Target: nicotinamidase-related amidase from Actinoplanes, numbered from its first residue: MDALVLIDLQNWITRMPLSPRHGAEIAARCATLAADSRAAGVPVWFVRYLDGLGPGADPAAPRNRIVSGLEVRPDEPVVTKYGLGAFDGTPLAGRLRTAGVTHVVLAGIALSHGVGVTAREAAALGFRVTVLEDATTSLSAEGHRQAVQVLKGLVTVTSSASWGVSQVEHISEP

Starting antibody, heavy and light variable chains, each numbered sequentially: VH: EVQLVESGGGLVQPGGSLRLSCAASGFTSSIYYMHWVRQAPGKGLEWVAGIAGISGTTYYADSVKGRFTISADTSKNTAYLQMNSLRAEDTAVYYCARDEFEGGNVETYWGQGTLVTVSS VL: DIQMTQSPSSLSASVGDRVTITCRASQDIDGFLAWYQQKPGKAPKLLISWVDDLESGVPSRFSGSGSGTDFTLTISSLQPEDFATYYCQQSRLLPYTFGQGTKVEIK

Co-folded model of the target and the binder:
């Protein structure tokens, strides 16, 4: 079973000067991916980053909230990570397996950091992994290109259009 | 330890040009925005232009688009605002501001401002 | 553009008073809200970011609250150094926009 796993689409992270794509662009693209996935019956999972103890650890703080445009549903999982990878030290792997997920489809911020690390972790744990490169961005264009090169040797790297063919056609068929 | 210093303000006639500089020192992050924000005498604050530190992508308020150009020289840690076709309504104190991104936090730093007067 | 409307435009208060300034955004700004203090001839000083995060060195008598489109700056017990003009600012969308300011004066 496929799951769309959206990484770190939080207010402060999308505000950063990201490249090759602006954070607002990635948030909007991931919102479309989430909506299309929901309509196609593909579960949507969210991962958020909290930077340790104190005020930076409060998930309710405005800077830490997932961008409102993603319209996170009450029945959609939100897993908190405190480091780069979404699996290490979190319940994500166990929860995905309990839900019957075997194929992790990744998007979000940043491909050169948390998304890329998460992709490698998921592959090492035995999941099929697809990264939707056009629904990611990084801290620099060069870091993004390097991350794409490394990940192509390890996981499937493709576009949201290539993965999402069944979503649009399933939704629009009479 | 961190500092932003604006320079290049002065008196200029309508239709003239002026270049402002903002020298940054003490900053360690490569993840930042630089902005110009102006304040006309007795008025509020107006954002004018911004540049992303990594990509060099530029952004402008509609009131200055086509007349002002923001740029940066990373080797000198300096941002510039080239102001052409100046008008009386461009008279303001021009502040340089920097949004610094570090460790999950955003810090905003301001320079002292430089006065631009556009008058015949 | 996102318009930011402050209320009141000015107020007079005494040392020790509780002061409340409101700011309304023309659309939801997702908590991308800052408060600045400005004294004559000086650059704006950041007091609060992200609605309620006090900047380092800002006294605890300052607090922020609000969500969506409606935000409030509160000074619980006004001090002599707090007489200044206060601005809210959104950073949700470019162009970043400021409220018109609230001047707090000695009664």
């Amino acid at each position: 079973m496929d799951a769309l796993v959206l990484i770190d689409l939080q207010n402060w992270i999308t505000r950063m000067p990201l490249s090759p794509r602006h954070g607002a662009e990635i948030a909007a693209r991931c919102a479309t991916l989430a909506a299309d996935s929901r309509a196609a019956g593909v579960p949507v999972w969210f991962v958020r980053y909290l930077d340790g103890l104190g005020p930076g650890a409060d998930p309710a703080a405005p800077r830490n909230r997932i961008v409102s445009g993603l319209e996170v549903r009450p029945d959609e999982p939100v897993v908190t990570k405190y480091g780069l990878g979404a699996f290490d030290g979190t319940p994500l792997a166990g929860r995905l397996r309990t839900a019957g997920v075997t194929h992790v489809v990744l998007a979000g911020i940043a491909l050169s950091h948390g998304v890329g690390v998460t992709a490698r972790e998921a592959a090492a744990l035995g999941f099929r992994v697809t990264v939707l490169e056009d629904a990611t961005t990084s801290l620099s264009a060069e870091g993004h290109r390097q991350a794409v090169q490394v990940l192509k040797g390890l996981v499937t790297v493709t576009s949201s259009a290539s993965w999402g063919v069944s979503q649009v056609e399933h939704i629009s068929e009479p | 330890e961190v500092q932003l210093v604006e320079s290049g303000g002065g008196l200029v006639q309508p239709g003239g040009s002026l270049r402002l500089s903002c020298a940054a020192s003490g900053f360690t992050s490569s993840i930042y925005y630089m902005h110009w924000v102006r304040q006309a005498p007795g008025k509020g604050l107006e954002w004018v232009a911004g540049i992303a530190g990594i990509s060099g992508t530029t952004y402008y308020a509609d009131s200055v688009k086509g007349r002002f150009t923001i740029s940066a020289d990373t080797s000198k840690n300096t941002a510039y605002l080239q102001m052409n076709s100046l008008r009386a309504e461009d008279t303001a104190v021009y502040y340089c501001a920097r949004d610094e991104f570090e460790g999950g936090n955003v810090e905003t730093y301001w320079g002292q401002g430089t006065l631009v007067t556009v008058s015949s | 553009d996102i318009q930011m409307t402050q209320s009141p435009s000015s107020l007079s208060a005494s040392v020790g008073d509780r002061v409340t300034i409101t700011c309304r955004a023309s659309q939801d700004i997702d908590g991308f809200l800052a408060w600045y203090q400005q004294k004559p001839g000086k650059a704006p000083k950041l007091l609060i970011s992200w609605v309620d995060d006090l900047e380092s060195g800002v006294p605890s008598r300052f607090s922020g609250s609000g969500s969506g489109t409606d935000f409030t700056l509160t000074i619980s017990s006004l001090q002599p150094e707090d007489f200044a003009t206060y601005y809210c600012q959104q950073s949700r969308l470019l162009p970043y926009t400021f409220g018109q300011g609230t001047k707090v004066e000695i009664k």

Every structure and every binding outcome below is a computer prediction, not a laboratory measurement.

## Light p.Asp30Asn/p.Tyr96Arg

Can you say whether light p.Asp30Asn/p.Tyr96Arg, one change in CDR-L1 and one in CDR-L3, improves the predicted affinity of the starting antibody? No, predicted affinity drops by a large margin, and the starting antibody remains the best design so far. There, light Asp30 hydrogen-bonds to target Asn11 and Ser68, while light Tyr96 only lies near target Arg15. The mutant's placement on the target is too uncertain to read new contacts from. One possible reason is that Arg96 brings a second positive charge towards Arg15, but the two changes cannot be separated here.

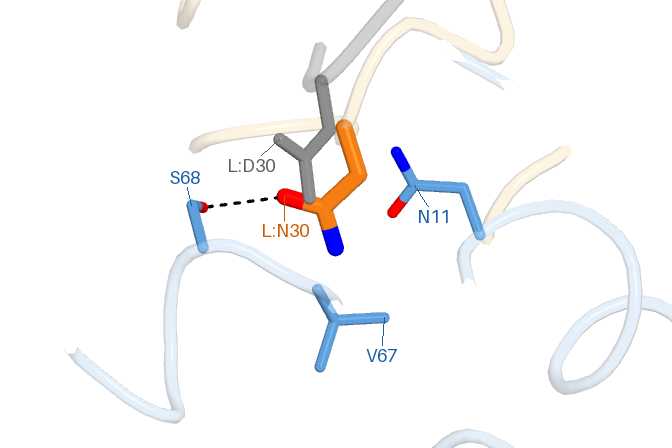
Light p.Asp30Asn near target Asn11, Val67 and Ser68, with the old side chain in gray, the new one in orange and the target's residues in blue. Only one of the repeated predictions is pictured each time, with dashes for its possible hydrogen bonds; a bond that most other predictions lack is treated as absent in the text.

## Heavy p.Tyr59Arg

Is predicted binding impaired by heavy p.Tyr59Arg, a single change in CDR-H2? Yes, it is severely impaired, and the starting antibody stays the best design so far. Heavy Tyr59 rests against target His22, one aromatic side chain on another. Arginine is charged and has no aromatic ring, so it probably cannot replace that contact. The model gives no reliable position for the mutant, so its contacts cannot say more.

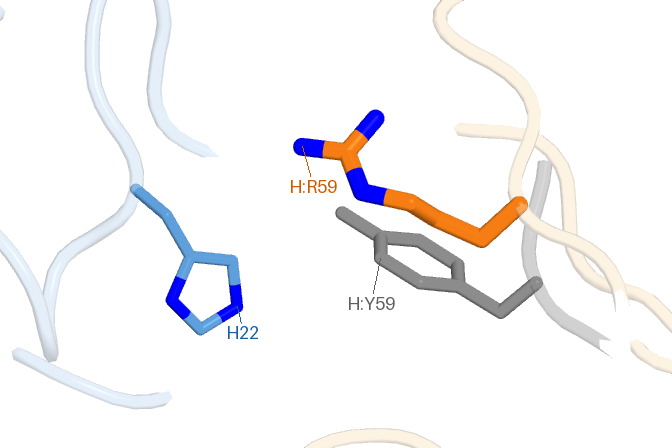
Heavy p.Tyr59Arg near target His22.

## Heavy p.Gly104Val/light p.Val51Phe

Is predicted binding diminished in the heavy p.Gly104Val/light p.Val51Phe mutant, which alters CDR-H3 and CDR-L2? Yes, greatly diminished, so the starting antibody is kept. The local contacts look respectable: heavy Val104 now touches target Trp12 and Arg63, where glycine was merely close by, and light Phe51 still covers target Pro62 as valine did. Yet the antibody shifts on the target, and the backbone hydrogen bond from light Asp30 to target Asn11 disappears. Perhaps the bulkier side chains do not fit the original arrangement; which of them matters more is unknown.

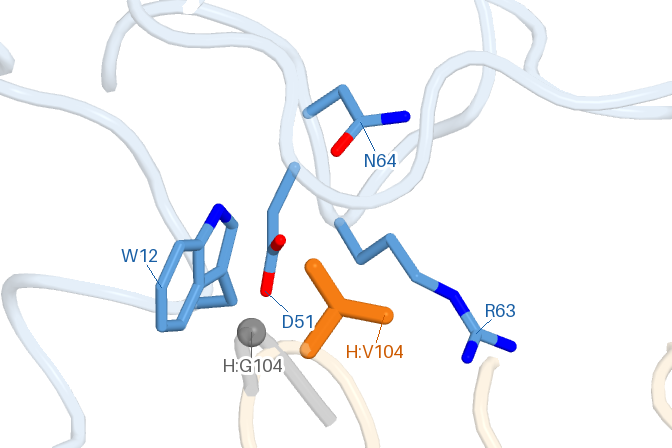
Heavy p.Gly104Val near target Trp12, Asp51, Arg63 and Asn64.

## Heavy p.Tyr33Trp/light p.Asp53Glu

Does heavy p.Tyr33Trp/light p.Asp53Glu, in CDR-H1 and CDR-L2, improve the predicted affinity? Yes, predicted affinity improves, and this mutant becomes the best design so far. Heavy Tyr33 lies against target Met16 and Pro17. Trp33 keeps both contacts, adds His22, and hydrogen-bonds to the backbone of Arg15. Light Glu53 keeps the salt bridge that Asp53 makes with target Arg63 and also touches Pro55. The larger aromatic surface of tryptophan may help, but the two changes arrive together and share any credit.

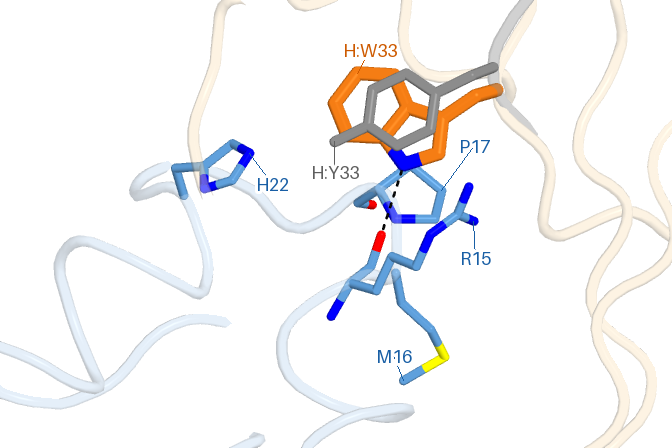
Heavy p.Tyr33Trp near target Arg15, Met16, Pro17 and His22.

## Heavy p.Phe101Leu/light p.Tyr96Ser

Is predicted binding impaired by heavy p.Phe101Leu/light p.Tyr96Ser, which alters CDR-H3 and CDR-L3? Yes, severely impaired, and the mutant is dropped. In the best design so far, heavy Phe101 covers target Arg15, Met16 and Pro17, while light Tyr96 sits only near Arg15. Leucine is nonpolar but lacks the aromatic ring, which may be what this spot misses. The mutant's position on the target is not predicted reliably, and the pair leaves the blame undivided.

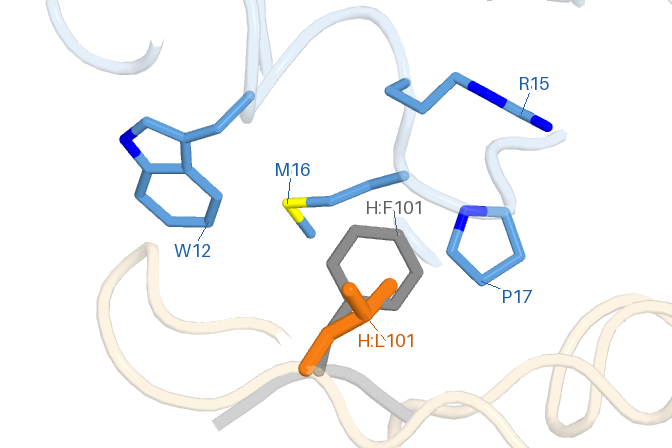
Heavy p.Phe101Leu near target Trp12, Arg15, Met16 and Pro17.

## Light p.Phe32Leu

Is predicted binding diminished in the light p.Phe32Leu mutant, a single CDR-L1 change? No, it is essentially undiminished, but without a gain the best design so far stays as it is. Phe32 touches target Asn11 and Arg15, and Leu32 touches the same two residues. Both side chains are nonpolar, which is probably enough here. Neighboring contacts rearrange: light Trp50 gains Pro62 but loses Arg15, and light Glu53 loses Pro55.

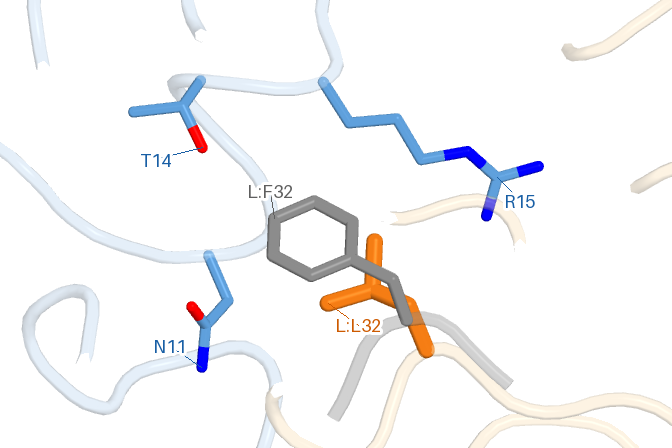
Light p.Phe32Leu near target Asn11, Thr14 and Arg15.

## Heavy p.Gly103Asp/p.Asn105Gly

Can you tell whether heavy p.Gly103Asp/p.Asn105Gly, two changes in CDR-H3, improves the predicted affinity? No, predicted affinity drops, and the mutant is not carried forward. Gly103 starts out merely near target Trp12; Asp103 gains a hydrogen bond to target Tyr49 but also comes close to target Asp51. Asn105 hydrogen-bonds to target Arg63, and glycine, with no side chain to offer, loses that bond. Repulsion between the two negative charges may add to the cost, though the changes are not tested apart.

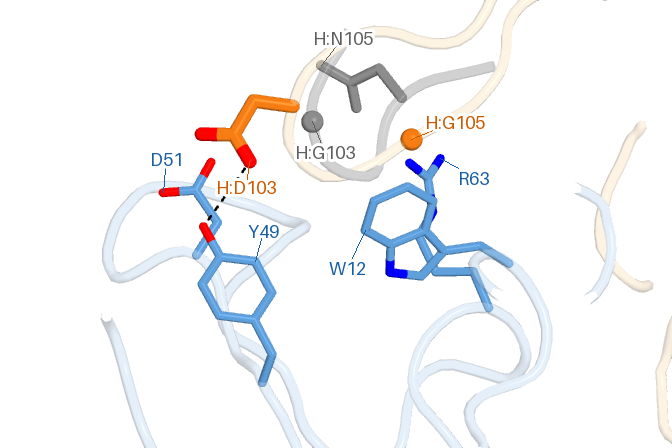
Heavy p.Gly103Asp/p.Asn105Gly near target Trp12, Tyr49, Asp51 and Arg63.

## Heavy p.Phe101Leu/light p.Asp28Gln

Is predicted binding impaired by heavy p.Phe101Leu/light p.Asp28Gln, where the CDR-H3 change returns with a new partner in CDR-L1? Yes, severely impaired, and the best design so far is unchanged. Before the swap, heavy Phe101 covers target Arg15, Met16 and Pro17, and light Asp28 hydrogen-bonds to target Ser68. No dependable contacts can be read for the mutant. Leu101 has now appeared in two heavily weakened pairs, which casts suspicion on the loss of the aromatic ring without proving it.

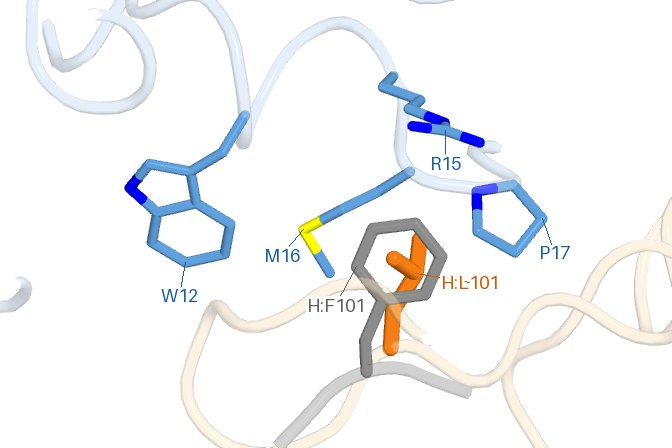
Heavy p.Phe101Leu near target Trp12, Arg15, Met16 and Pro17.

## Light p.Asp30Asn

Is predicted binding diminished in the light p.Asp30Asn mutant, now tested without a second change? Yes, diminished, and aspartate stays. In the best design so far, Asp30 hydrogen-bonds to target Asn11 and to the backbone of target Ser68. Asn30 makes neither bond and is only loosely near Val67 and Ser68. The two side chains are similar in size, so the missing negative charge is a likely reason. Because this change stands alone, the predicted loss belongs to it.

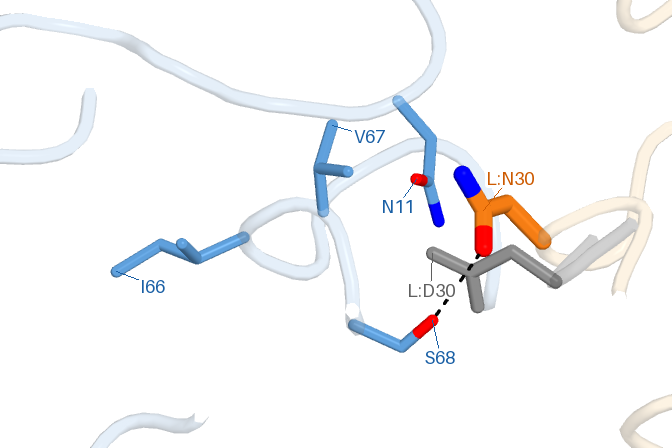
Light p.Asp30Asn near target Asn11, Ile66, Val67 and Ser68.

## Heavy p.Phe101Asn

Does heavy p.Phe101Asn, a lone CDR-H3 change, improve the predicted affinity? No, predicted affinity drops, and phenylalanine is retained. Phe101 covers target Arg15, Met16 and Pro17. Asn101 gives up all three contacts and gains a hydrogen bond to the backbone of target Trp12. Heavy Val106 now touches Arg15, but that does not make up the difference. A small polar side chain is probably a poor substitute for an aromatic one here. Why the drop is milder than in the two Leu101 pairs is not clear from the contacts.

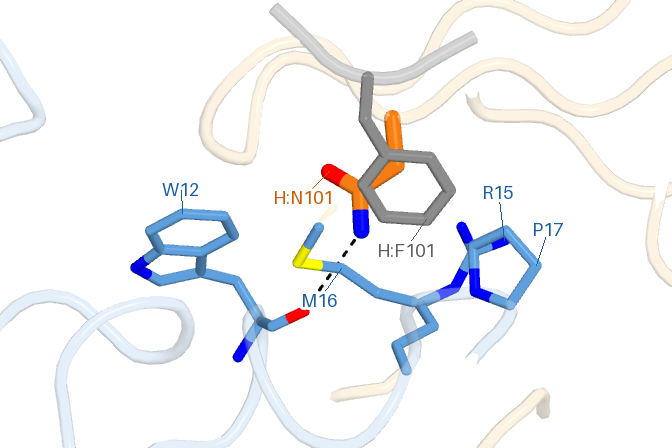
Heavy p.Phe101Asn near target Trp12, Arg15, Met16 and Pro17.

## Heavy p.Tyr32Pro/light p.Asp52Ser

Is predicted binding impaired by heavy p.Tyr32Pro/light p.Asp52Ser, in CDR-H1 and CDR-L2? Yes, impaired, and neither change is kept. Heavy residue 32 is only a distant neighbor of target Pro17, both before and after. Light Asp52 lies near target Pro62, and Ser52 loses even that. Elsewhere, light Asp28 loses its hydrogen bond to target Ser68, and light Asp30 exchanges some bonds for others. These small differences do not clearly explain the result.

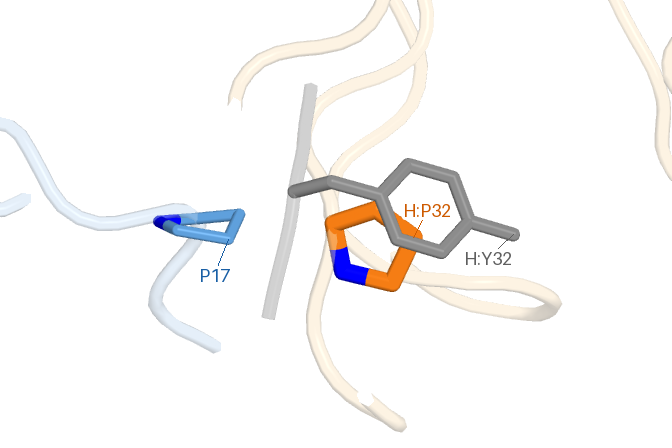
Heavy p.Tyr32Pro near target Pro17.

## Light p.Glu53Asp/p.Arg92Leu

Is predicted binding diminished in the light p.Glu53Asp/p.Arg92Leu mutant, with changes in CDR-L2 and CDR-L3? Yes, diminished, and the best design so far keeps Glu53 and Arg92. Asp53 preserves the salt bridge to target Arg63 but loses contact with Pro55, perhaps because it is shorter. Arg92 is loosely near target Ala24, Val67 and Gly69, whereas Leu92 is near Ala24 alone. The Pro55 contact is unlikely to be the whole story, since the Leu32 mutant also loses it and holds steady.

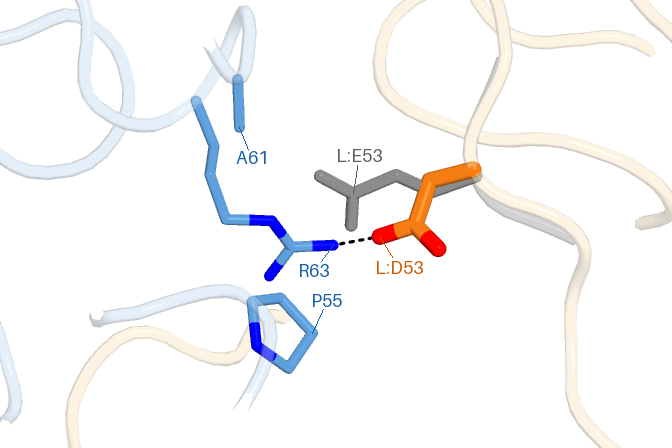
Light p.Glu53Asp near target Pro55, Ala61 and Arg63.

## Heavy p.Tyr32Trp/light p.Leu93Val

Can you say whether heavy p.Tyr32Trp/light p.Leu93Val, in CDR-H1 and CDR-L3, improves the predicted affinity? No, predicted affinity is about steady, so the pair is not adopted. Heavy Trp32 remains at the margin near target Pro17, just as tyrosine does. Light Leu93 is loosely near target Ala24, and Val93 has no lasting contact. Both positions sit at the edge of the interface, which probably explains why so little changes.

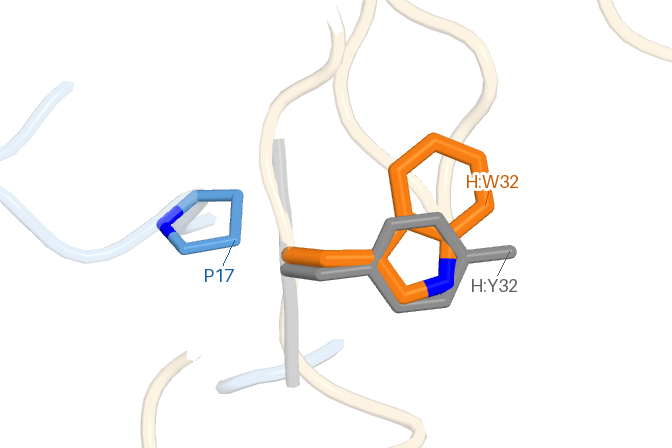
Heavy p.Tyr32Trp near target Pro17.

## Heavy p.Gly104Ser

Is predicted binding impaired by heavy p.Gly104Ser, a single change in CDR-H3? Not at all; it is predicted to be enhanced, and the mutant becomes the best design so far. Gly104 has a backbone hydrogen bond to target Arg63. Ser104 keeps it, adds a backbone bond to target Asp51, forms a side-chain hydrogen bond to Asp51 and touches Trp12. Serine is small and polar, so it can plausibly bond to Asp51 where the valine tried earlier could not. No other change shares the credit.

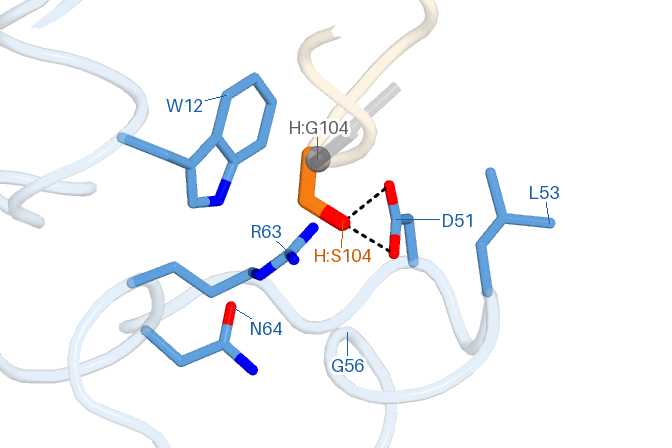
Heavy p.Gly104Ser near target Trp12, Asp51, Leu53, Gly56, Arg63 and Asn64.

## Heavy p.Phe101Val/p.Val106Tyr

Is predicted binding diminished in the heavy p.Phe101Val/p.Val106Tyr mutant, altered twice in CDR-H3? Yes, greatly diminished, and the mutant is set aside. Val101 keeps contact with target Met16 but loses Arg15 and Pro17. Tyr106 gains a good deal, touching Trp12 and Arg15 and hydrogen-bonding to the backbone of Trp12 and Met16, where Val106 was only near Arg15 and Arg63. An aromatic side chain at 106 apparently does not stand in for one at 101, though the pair leaves each change's share open.

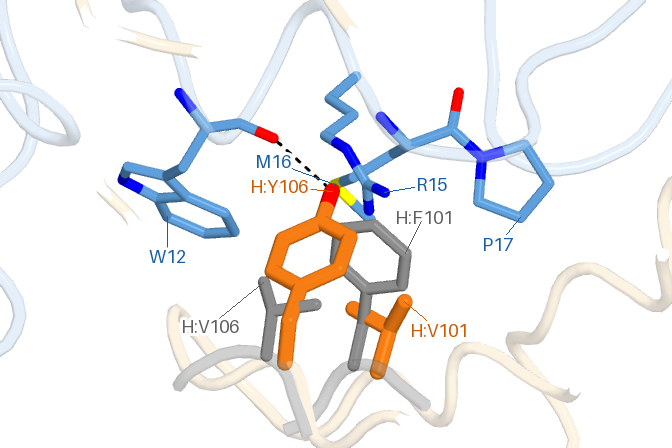
Heavy p.Phe101Val/p.Val106Tyr near target Trp12, Arg15, Met16 and Pro17.

## Heavy p.Gly53Ser/p.Thr57Asp

Does heavy p.Gly53Ser/p.Thr57Asp, a pair in CDR-H2, improve the predicted affinity? Yes, predicted affinity improves, and both changes join the best design so far. Thr57 is merely near target Ser19, while Asp57 hydrogen-bonds to it. Residue 53 stays loosely near target Pro17 whether it is glycine or serine. The new polar bond is the likelier source of the gain, but the pair does not isolate it.

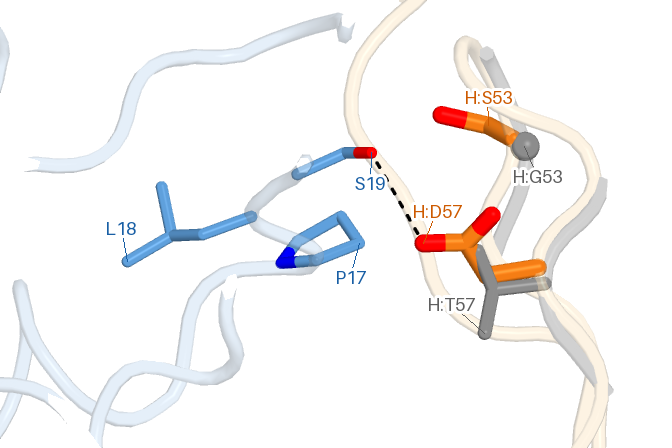
Heavy p.Gly53Ser/p.Thr57Asp near target Pro17, Leu18 and Ser19.

## Heavy p.Asp99Glu/light p.Gly31Tyr

Is predicted binding impaired by heavy p.Asp99Glu/light p.Gly31Tyr, in CDR-H3 and CDR-L1? Not at all; it is predicted to be enhanced, and this mutant becomes the best design so far. Heavy Glu99 keeps the salt bridge that Asp99 makes with target Arg15. Light Gly31 is only near target Asn11 and Pro62, whereas Tyr31 covers Pro62 and Arg65 and hydrogen-bonds to Arg65. Heavy Trp33 loses its contacts with Met16 and His22, so not every shift is favorable. Tyrosine's added surface may account for the gain, but the two changes are not separated.

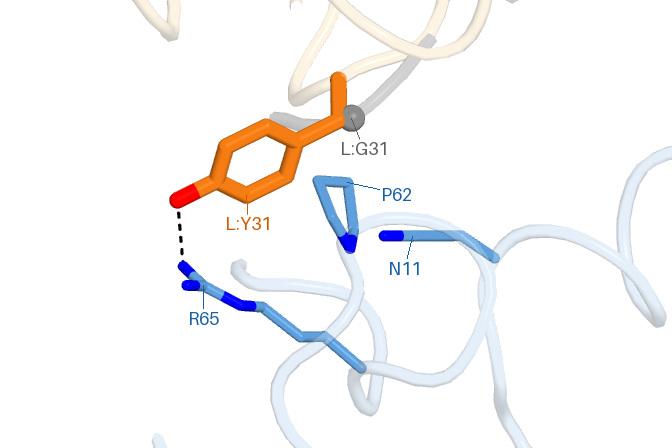
Light p.Gly31Tyr near target Asn11, Pro62 and Arg65.

## What this target wants from a binder

The last mutant is the best overall, predicted to bind far better than the starting antibody. It carries heavy p.Tyr33Trp/p.Gly53Ser/p.Thr57Asp/p.Asp99Glu/p.Gly104Ser and light p.Gly31Tyr/p.Asp53Glu: VH: EVQLVESGGGLVQPGGSLRLSCAASGFTSSIYWMHWVRQAPGKGLEWVAGIASISGDTYYADSVKGRFTISADTSKNTAYLQMNSLRAEDTAVYYCAREEFEGSNVETYWGQGTLVTVSS VL: DIQMTQSPSSLSASVGDRVTITCRASQDIDYFLAWYQQKPGKAPKLLISWVDELESGVPSRFSGSGSGTDFTLTISSLQPEDFATYYCQQSRLLPYTFGQGTKVEIK

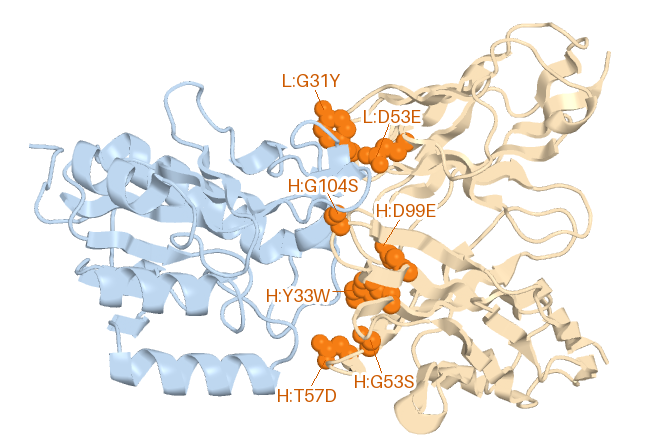
The whole final complex, with the target in pale blue, the antibody in pale orange and the side chains that differ from the start as orange spheres.

The predictions favor an aromatic patch on the heavy chain facing target Arg15, Met16, Pro17 and His22. Phe101 is its clearest member: asparagine alone weakens predicted binding, and leucine and valine appear only in heavily weakened pairs. Tyr59 should stay aromatic beside His22, not become arginine. Trp33 looks favorable, though it arrives with light Glu53.

Acidic side chains suit the target's arginines. Heavy residue 99 pairs with Arg15 and light residue 53 with Arg63, as aspartate or glutamate in either place; any advantage of glutamate is unproven. Light Asp30 is worth keeping for its bonds around Ser68, since asparagine alone costs predicted affinity. Heavy Asp57 beside Ser19 also looks useful, with some doubt because Ser53 comes with it.

Near target Asp51, heavy residue 104 favors small, polar serine. Valine there fares badly, though only in a pair, and a negative charge at heavy 103 is a suspected hazard. On the light chain, residue 32 accepts phenylalanine or leucine, and Tyr31 probably adds useful cover over Pro62 and Arg65. Light Tyr96 is best left alone, since both pairs that replace it fall sharply, although neither isolates it.